Substitutions in an antibody Fv modelled against a VRR-NUC domain

The site on this VRR-NUC domain-containing protein from Paracoccaceae posed a problem of mixed chemistry. Its largely helical surface set acidic and basic side chains beside amides, a tryptophan and aliphatic groups, so a binder had to cover nonpolar patches while finding partners for nearby polar ones. Nothing was measured in the laboratory; all structures and outcomes were computed.

Target sequence: MVTSDFKLTSTLEATVEDTVIAWAENNGWVHRFMSYRGRRGCPDSFFFGFGVIVMIEFKKPKKGLDRLQIEEHRRLEDAGLRPWVVSKAETGIEILRRMMK

Starting Fv: VH: DVQLQESGPSLVKPSQTLSLTCSVTGDSVSSRLWSWIRKFPGNRLEYMGYVSSSGRTYYNPSLKSRISITRDTSKNQYYLDLNSVTTEDTATYYCANLVKSYWGQGTLVTVSA VL: DIVLTQSPATLSVTPGNSVSLSCRASQSIKDYLHWYQQKSHESPRLLIKYASELLSGIPSRFSGSGSGTDFTLSINSVETEDFGMYFCQQNLSPSLTFGGGTKLEIK

Backbone model:
């Protein structure tokens, strides 16, 4: 179970992303920044490990998903996948930790 | 079987750069995350940072202005550079992969005039 | 930084007896605590992840408990191969920190 964004400054968003990626890589996850070829709205970060793939969109405080991201998240959810939106490091870490079990 | 081996000088003068090499055999340096950890006299351990499989780095904030971790995939090695050392940087330095619990044997580096 | 305080600094035990080693965190780290063993002239070996998860290949006489700020490593019926240093390490903050260690030695 994951809670949504905690609105912070743009500087803190960069720190949150780096923190979660560092934690993930130190805990057995493979991280990749991802984009689609010729299509927009791809969740920015993919974490591979433990037989699963976790998609996380890191957002700056007070900044939500743009329209293309909202539509792509909906399509992924319709396909049975759950892209997460994360604005706090502890939230991202807890998402990944839960999937390790 | 995976082996890690630290190499470099055992004595470094204050204000110089401490440079160490970790040689990896039995695995590709580009396939995993590789870390540096040091143990001070008195047995205190400090995590220094890593270089990831994609070349991304993380540095302990206490060191980030002085530390650089790099790699050379063609030599299957990764490196530690620690700038502007003082006697407080005297420690045994380990290269490691914490996920798989692979560790080198450690190399003592003494910083003294 | 999250400070981990281990006690006692040295623990003397006769083989066959049981011991408990303490680790206290300066703030809650939930169950994000690992235990390592380091014998003389060896590198550290991971024993327990996330306070209580015993790694494969580690003898069942080792166990861990605790959450929040107070953690314990227990060794039931210590064997001669168990003597050495034991470190706790927090894995909540990416700035990983270790405790100062407990030396387990023969009485």
């Amino acid at each position: 179970m994951v809670t949504s964004d905690f609105k912070l400054t743009s500087t803190l968003e960069a720190t949150v992303e780096d923190t979660v990626i560092a934690w993930a890589e130190n805990n057995g996850w493979v991280h990749r920044f991802m984009s689609y070829r010729g299509r927009r709205g791809c969740p920015d970060s993919f974490f591979f490990g433990f037989g699963v793939i976790v998609m996380i969109e890191f957002k700056k405080p007070k900044k939500g998903l743009d329209r293309l991201q909202i539509e792509e998240h909906r399509r992924l959810e319709d396909a049975g996948l759950r892209p997460w939106v994360v604005s706090k490091a502890e939230t991202g870490i807890e998402i990944l930790r839960r999937m390790m079990k | 079987d995976v082996q890690l081996q630290e190499s470099g000088p055992s004595l470094v003068k204050p204000s110089q750069t401490l440079s160490l090499t970790c040689s990896v055999t039995g695995d590709s340096v580009s396939s995993r995350l590789w870390s540096w950890i040091r143990k001070f006299p008195g047995n205190r351990l400090e995590y220094m940072g890593y270089v990831s499989s994609s070349g991304r780095t993380y540095y302990n904030p206490s060191l980030k202005s002085r530390i650089s971790i790099t790699r050379d995939t063609s030599k299957n090695q990764y490196y530690l550079d620690l700038n502007s050392v003082t006697t407080e940087d005297t420690a045994t330095y380990y290269c490691a992969n914490l996920v798989k619990s692979y560790w080198g044997q450690g190399t003592l580096v003494t910083v003294s005039a | 930084d999250i400070v981990l305080t281990q006690s006692p600094a040295t623990l003397s035990v006769t083989p066959g007896n049981s011991v408990s080693l303490s680790c206290r965190a300066s703030q809650s780290i939930k169950d994000y605590l690992h235990w390592y063993q380091q014998k003389s002239h060896e590198s550290p070996r991971l024993l327990i992840k996330y306070a209580s998860e015993l790694l494969s290949g580690i003898p069942s006489r080792f166990s861990g408990s605790g959450s929040g700020t107070d953690f314990t490593l227990s060794i039931n019926s210590v064997e001669t191969e168990d003597f050495g240093m034991y470190f706790c390490q927090q894995n909540l903050s990416p700035s990983l920190t270790f405790g100062g260690g407990t030396k387990l030695e023969i009485k």

Heavy- and light-chain residues carry the prefixes H: and L:, and target residues carry none. Numbering runs sequentially along each chain rather than following an antibody convention. Each trial was compared with the parent sequence, the best design up to that point.

Trial 1. L:p.Leu92Tyr replaced a CDR-L3 leucine that grazed Trp23 and Ile93. When introduced into this binder, it was predicted to impair binding. No reliable pose emerged, leaving the cause unresolved.

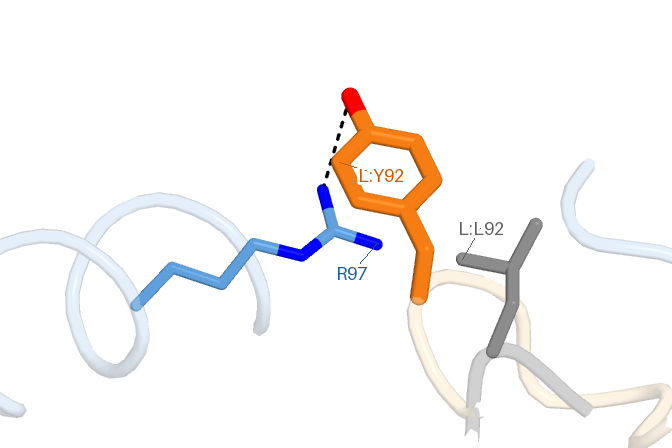
L:p.Leu92Tyr near Arg97, with the old side chain gray, the new one orange and target residues blue. Throughout, dashed lines are the polar contacts of just the one model drawn; some don't hold up in repeat predictions, and the text doesn't count them.

Trial 2. H:p.Tyr50Val altered a CDR-H2 tyrosine that lay against Ala22 and Asn26 and hydrogen-bonded to Glu25. The binder bearing it was predicted to engage the target far less tightly than the parent sequence. It could not be placed with confidence. Valine may have been too short to keep the packing while offering no polar group in exchange.

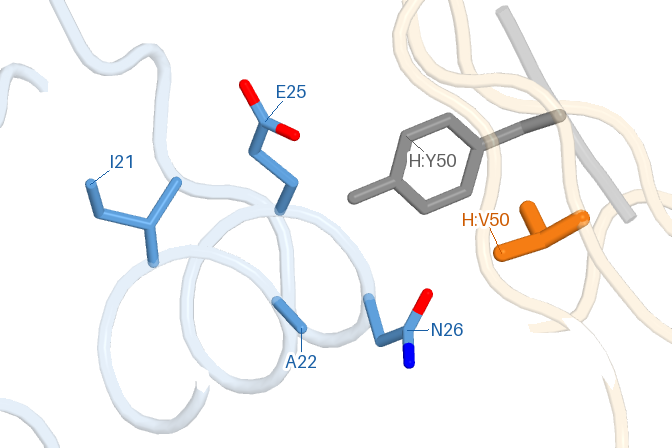
H:p.Tyr50Val with Ala22, Glu25 and Asn26.

Trial 3. H:p.Arg56Trp removed a CDR-H2 arginine that formed a salt bridge with Asp18 and rested on Ile21. Its effect was a large fall in computed affinity, with no dependable pose. A bulky, neutral indole presumably could not replace a flexible cation beside the carboxylate.

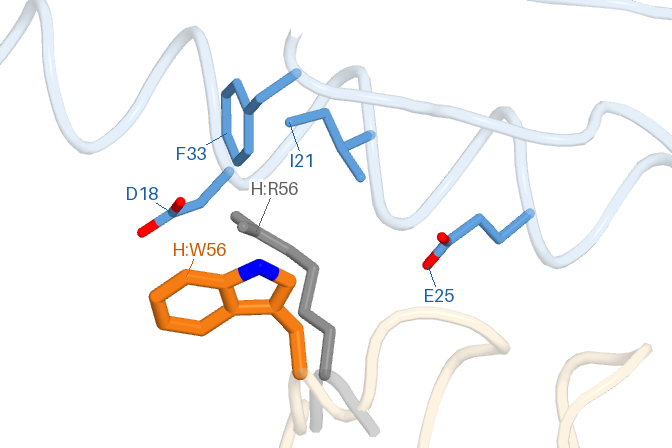
H:p.Arg56Trp overlaid on the parent pose, with Asp18 and Ile21.

Trial 4. H:p.Tyr50Asp/H:p.Ser52Tyr/L:p.Asp31Asn/L:p.Leu92Gly changed four residues. Besides the contacts of H:Tyr50 and L:Leu92, H:Ser52 had brushed Glu25, and L:Asp31 in CDR-L1 had paired with Arg97. The prediction was severely impaired binding, without a credible pose. A new acid near Glu25 and the loss of one near Arg97 were plausible causes, but neither was isolated.

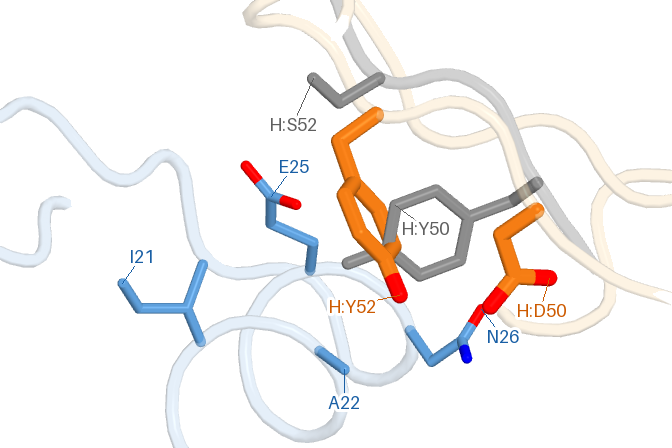
H:p.Tyr50Asp/H:p.Ser52Tyr overlaid on the parent pose, with Ala22, Glu25 and Asn26.

Trial 5. H:p.Ser54Ile replaced a CDR-H2 serine in marginal contact with Arg32. Introducing it was expected to lower binding. Isoleucine made no persistent target contact, suggesting that a larger nonpolar group had little to gain beside this charged residue.

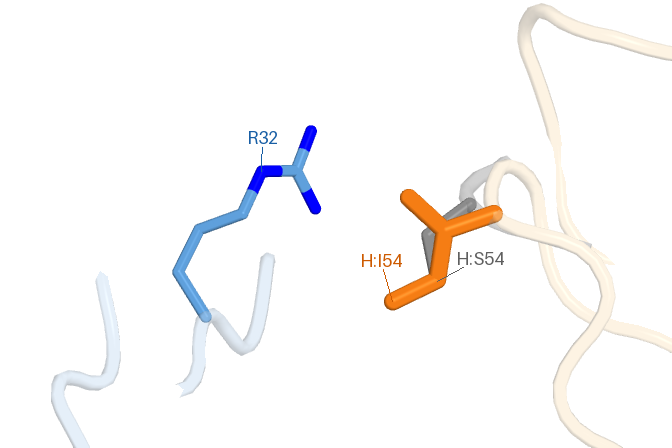
H:p.Ser54Ile near Arg32.

Trial 6. L:p.Tyr50Gly deleted a CDR-L2 side chain that hydrogen-bonded to Asn27 and packed against Arg97 and Met100. The variant's predicted binding fell far short of the parent sequence's, and its pose was uncertain. Glycine could supply neither the polar bond nor the broad packing surface, which probably accounted for the loss.

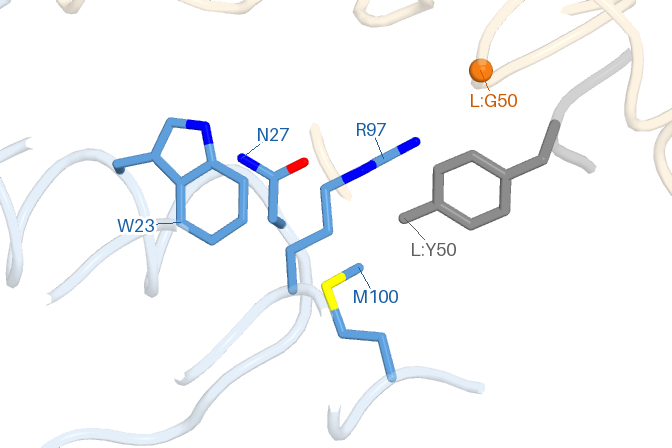
L:p.Tyr50Gly with Asn27, Arg97 and Met100.

Trial 7. L:p.Tyr32Thr shortened a CDR-L1 residue whose ring covered Trp23, Ile93 and Arg97. In this binder, it impaired modelled binding. Threonine held no lasting contact, and the pose moved, adding an H:Ser53 backbone hydrogen bond to Glu25 and H:Arg56 packing on Asp18. These gains apparently did not repay the lost aromatic cover.

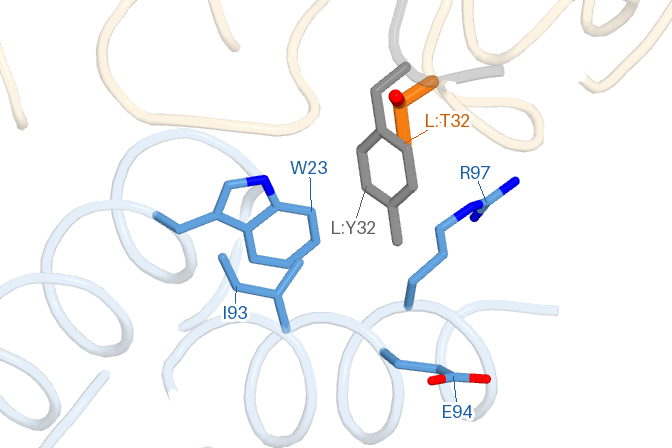
L:p.Tyr32Thr with Trp23, Ile93 and Arg97.

Trial 8. H:p.Tyr50Ile again replaced the tyrosine contacting Ala22, Glu25 and Asn26. This binder was predicted to engage the target about as tightly as the parent sequence, which was retained. In a shifted pose, isoleucine packed on Asn26, H:Ser52 and H:Ser54 engaged Glu25, and H:Arg56 bonded to His31. Those gains seemingly offset losses that included H:Leu33 packing on Glu25 and the L:Tyr50 bond to Asn27. The contacts did not explain why isoleucine fared so much better than valine.

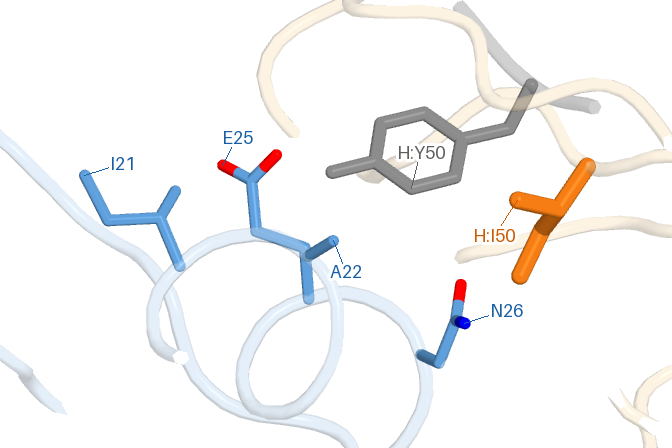
H:p.Tyr50Ile with Ala22, Glu25 and Asn26.

Trial 9. H:p.Leu33Ala trimmed a CDR-H1 leucine that pressed on Glu25. The substitution raised computed affinity and was carried forward. Alanine only skimmed Glu25, while H:Ser52 now packed against and hydrogen-bonded to it. H:Tyr50 gained a bond to the Ala22 backbone, although L:Tyr50 lost its bond to Asn27. Removing nonpolar bulk probably gave the carboxylate better access to polar partners.

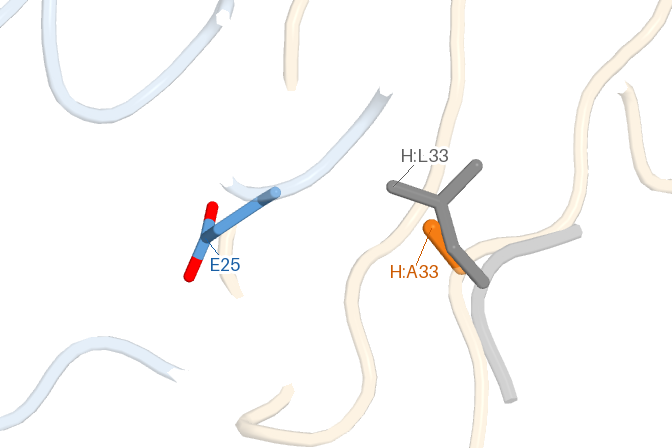
H:p.Leu33Ala near Glu25, with the old binder overlaid on the new pose.

Trial 10. L:p.Leu92Tyr was retested with H:Ala33 present, the leucine still lightly touching Trp23 and Ile93. The prediction was impaired binding. Tyrosine packed on Arg97 and bonded to it through both backbone and side chain, and the displaced pose paired H:Arg56 with Glu17. However, the salt bridges from L:Asp31 to Arg97 and L:Lys30 to Glu90 disappeared, which may have outweighed the gains.

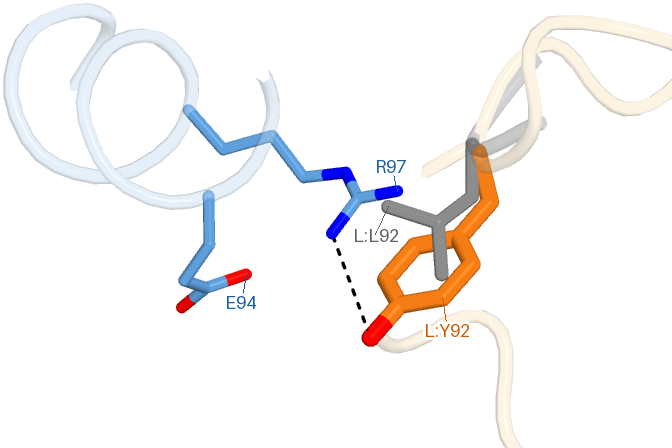
L:p.Leu92Tyr with Glu94 and Arg97, the old binder overlaid on the new pose.

Trial 11. H:p.Arg56Tyr/L:p.Asp31Leu/L:p.Asn91Gly/L:p.Ser93Gly removed the salt-bridge partners of Asp18 and Arg97 and altered two CDR-L3 residues. L:Asn91 had bonded to Trp23 through its backbone and to Asn27 through its amide; L:Ser93 had no stable contact. Introducing the set was expected to lower binding sharply. No trustworthy pose resulted. Lost charge pairing and a more flexible loop could both have contributed.

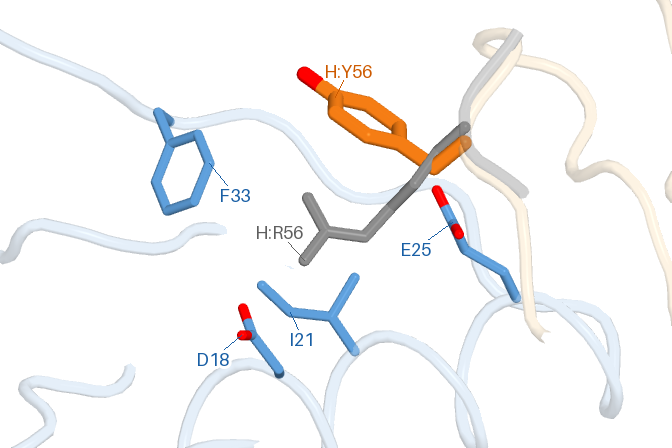
H:p.Arg56Tyr overlaid on the parent pose, with Asp18 and Ile21.

Trial 12. L:p.Ser93Ile changed only the serine that lacked a regular target partner. The variant underperformed the parent sequence in predicted binding. Isoleucine reached Thr19, but H:Tyr47 lost a hydrogen bond to Asn26 and L:Lys30 stopped packing on Glu94. The added contact apparently came at a greater cost elsewhere.

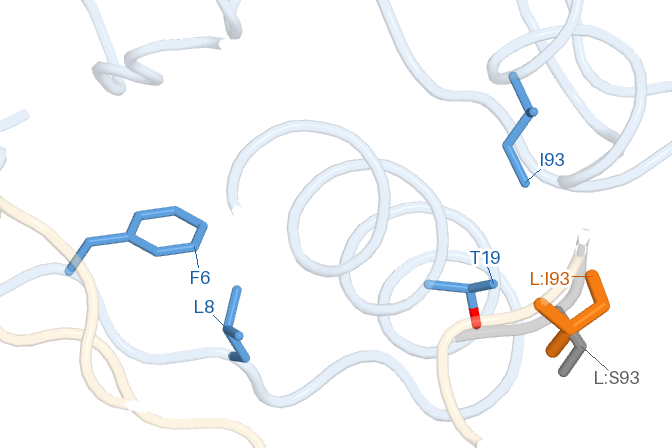
L:p.Ser93Ile with Leu8, Thr19 and Ile93.

Trial 13. H:p.Leu98Gln/L:p.Tyr32His/L:p.Tyr50Lys/L:p.Pro94Trp spanned four loops. H:Leu98 in CDR-H3 had grazed Asn26, and L:Tyr32 had covered Trp23, Ile93, Glu94 and Arg97, also bonding to Glu94. L:Tyr50 had rested on Arg97, and L:Pro94 on Thr19, Ala22 and Trp23. Together, the substitutions greatly impaired modelled binding and left no convincing pose. Disrupted ring packing and a lysine near Arg97 were possible, unseparated causes.

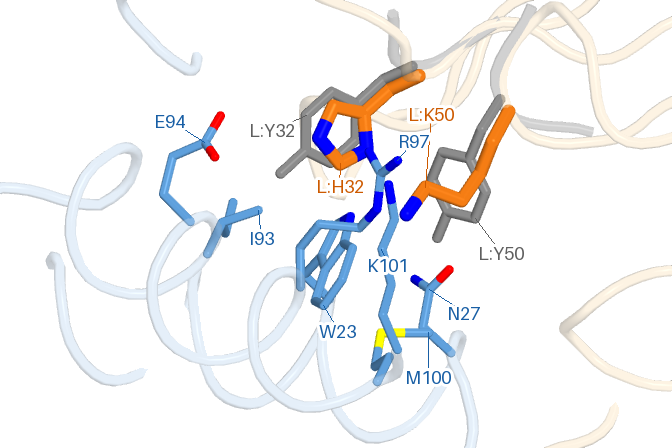
L:p.Tyr32His/L:p.Tyr50Lys overlaid on the parent pose, with Trp23, Glu94 and Arg97.

Trial 14. H:p.Tyr50Phe removed the hydroxyl from a residue that bonded to Glu25 and the Ala22 backbone and packed on Ala22, Glu25 and Asn26. The binder bearing it was predicted to engage the target more tightly and became the parent sequence. The pose shifted, and phenylalanine kept all three packing contacts without either hydrogen bond. The hydroxyl was evidently dispensable here, although the contacts did not explain the gain.

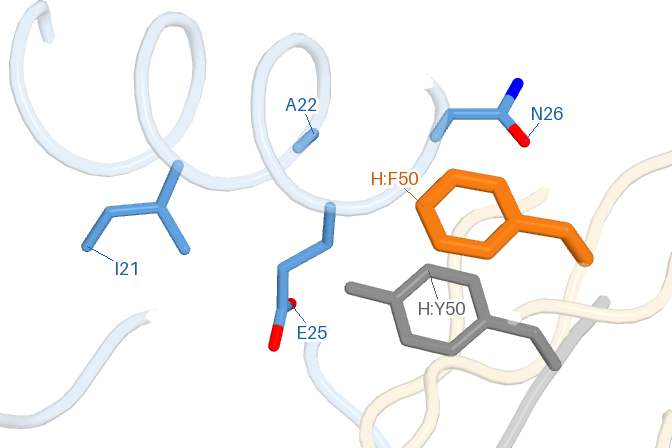
H:p.Tyr50Phe with Ala22, Glu25 and Asn26.

Trial 15. H:p.Phe50Thr/H:p.Tyr58Ala/L:p.Lys30Arg/L:p.Leu92Tyr altered both chains. H:Phe50 had packed on Ala22, Glu25 and Asn26, and H:Tyr58 on Ser10 and Ala22. L:Lys30 had paired with Glu90 and Glu94, while L:Leu92 had grazed Trp23 and Ile93. The combination raised computed affinity, and all four substitutions were kept. In the new pose, H:Thr50 packed on Ala22 and bonded to Asn26, H:Ala58 made only faint contacts, and H:Ser53 replaced H:Ser52 as a partner of Glu25. L:Arg30 paired with Glu94, though close to the like-charged Arg97. L:Tyr92 stacked against and bonded to Arg97, its backbone also bonding to Trp23. Because this tyrosine had twice weakened predicted binding alone, its accommodation probably depended on the other changes; none could be credited individually.

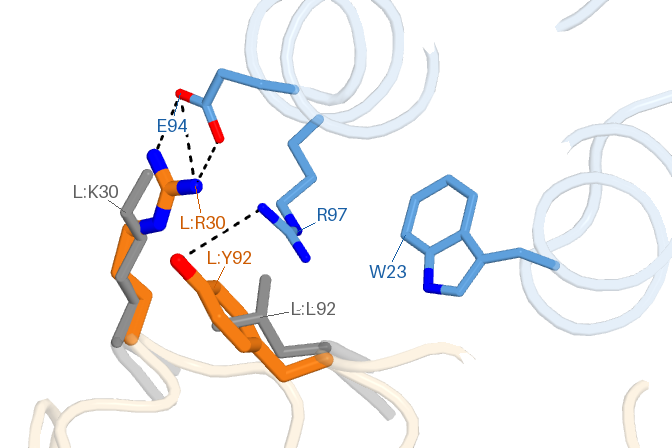
L:p.Lys30Arg/L:p.Leu92Tyr with Trp23, Glu94 and Arg97, the old binder overlaid on the new pose.

Trial 16. L:p.Asn91Ile replaced an asparagine whose backbone bonded to Trp23 and Asn27 and whose amide bonded to Asn27 and the Asn26 backbone. The prediction was essentially unaltered binding, and the parent sequence stood. Isoleucine retained both main-chain bonds and the packing on Asn27. New heavy-chain contacts with Leu12 and Glu13 may have offset the lost amide bonds and reduced packing elsewhere.

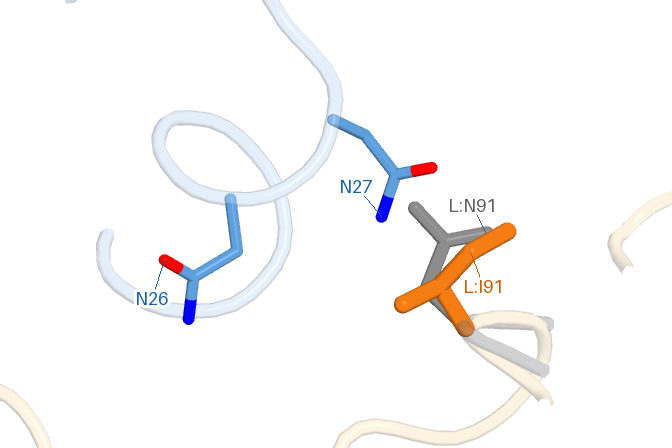
L:p.Asn91Ile with Asn26 and Asn27.

Trial 17. L:p.Ser93Glu changed a serine now in light contact with Trp23 and Arg97. Introducing it was expected to leave binding about the same, and it was not adopted. Glutamate packed on Leu8 and Thr9 and hydrogen-bonded to Thr9 and Ser10. The heavy chain also gained contacts nearby, while H:Thr50 left Ala22. Bonds to this N-terminal segment perhaps only repaid the cost of desolvating the carboxylate.

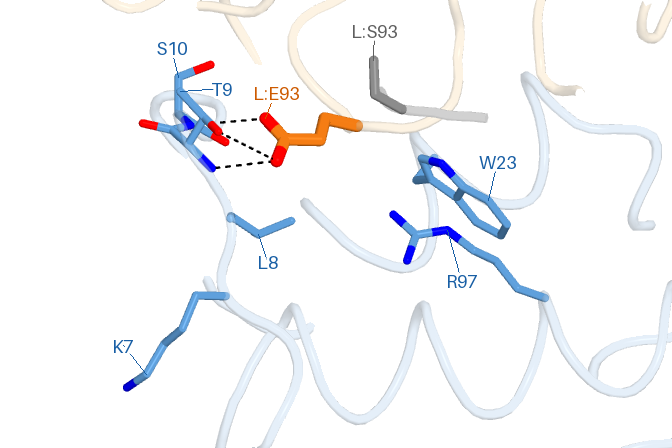
L:p.Ser93Glu with Leu8, Thr9 and Ser10.

Trial 18. L:p.Tyr92Arg replaced the tyrosine that packed on and bonded to Arg97, with backbone bonds to Trp23 and Arg97. The variant's predicted binding fell far below the parent sequence's. Arginine still lay against Arg97 but made none of those bonds. The pose shifted, costing L:Tyr32 and L:Asn91 contacts with Asn27 and L:Pro94 its packing on Trp23. Repulsion between the two cations was the likely cause.

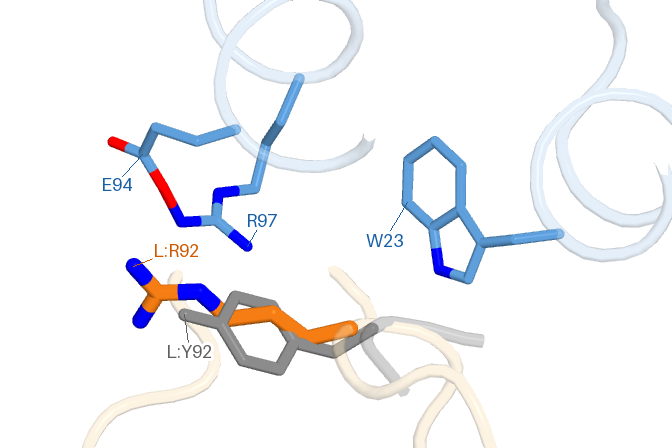
L:p.Tyr92Arg with Trp23, Glu94 and Arg97.

The best design came from trial 15 and differed from the start by H:p.Leu33Ala/H:p.Tyr50Thr/H:p.Tyr58Ala/L:p.Lys30Arg/L:p.Leu92Tyr. Its predicted binding was far stronger, and its interface was modelled with confidence.

Final Fv: VH: DVQLQESGPSLVKPSQTLSLTCSVTGDSVSSRAWSWIRKFPGNRLEYMGTVSSSGRTAYNPSLKSRISITRDTSKNQYYLDLNSVTTEDTATYYCANLVKSYWGQGTLVTVSA VL: DIVLTQSPATLSVTPGNSVSLSCRASQSIRDYLHWYQQKSHESPRLLIKYASELLSGIPSRFSGSGSGTDFTLSINSVETEDFGMYFCQQNYSPSLTFGGGTKLEIK

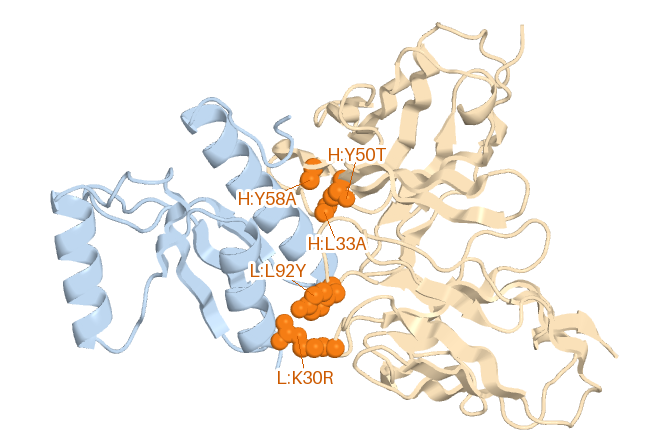
The final complex, with the target pale blue, the binder pale orange and side chains differing from the start as orange spheres.

Overall, the predictions favored tyrosines at L:32 and L:50 over the patch formed by Trp23, Asn27, Arg97 and Met100, supported by L:Pro94 and the backbone bonds of L:91, where asparagine and isoleucine both served. Complementary charges flanked this patch: H:Arg56 met Glu17 and Asp18, L:Arg30 met Glu94, and L:Asp31 finally met Lys101. Near Glu25, they favored a small residue at H:33 and serine hydroxyls in CDR-H2. H:50 accepted phenylalanine or, in combination, threonine, and L:Tyr92 was favored only alongside its companion substitutions. They argued against shrinking L:Tyr32 or L:Tyr50, replacing H:Arg56 with an aromatic, placing valine at H:50 or isoleucine at H:54 or L:93, and putting a cation at L:92 against Arg97.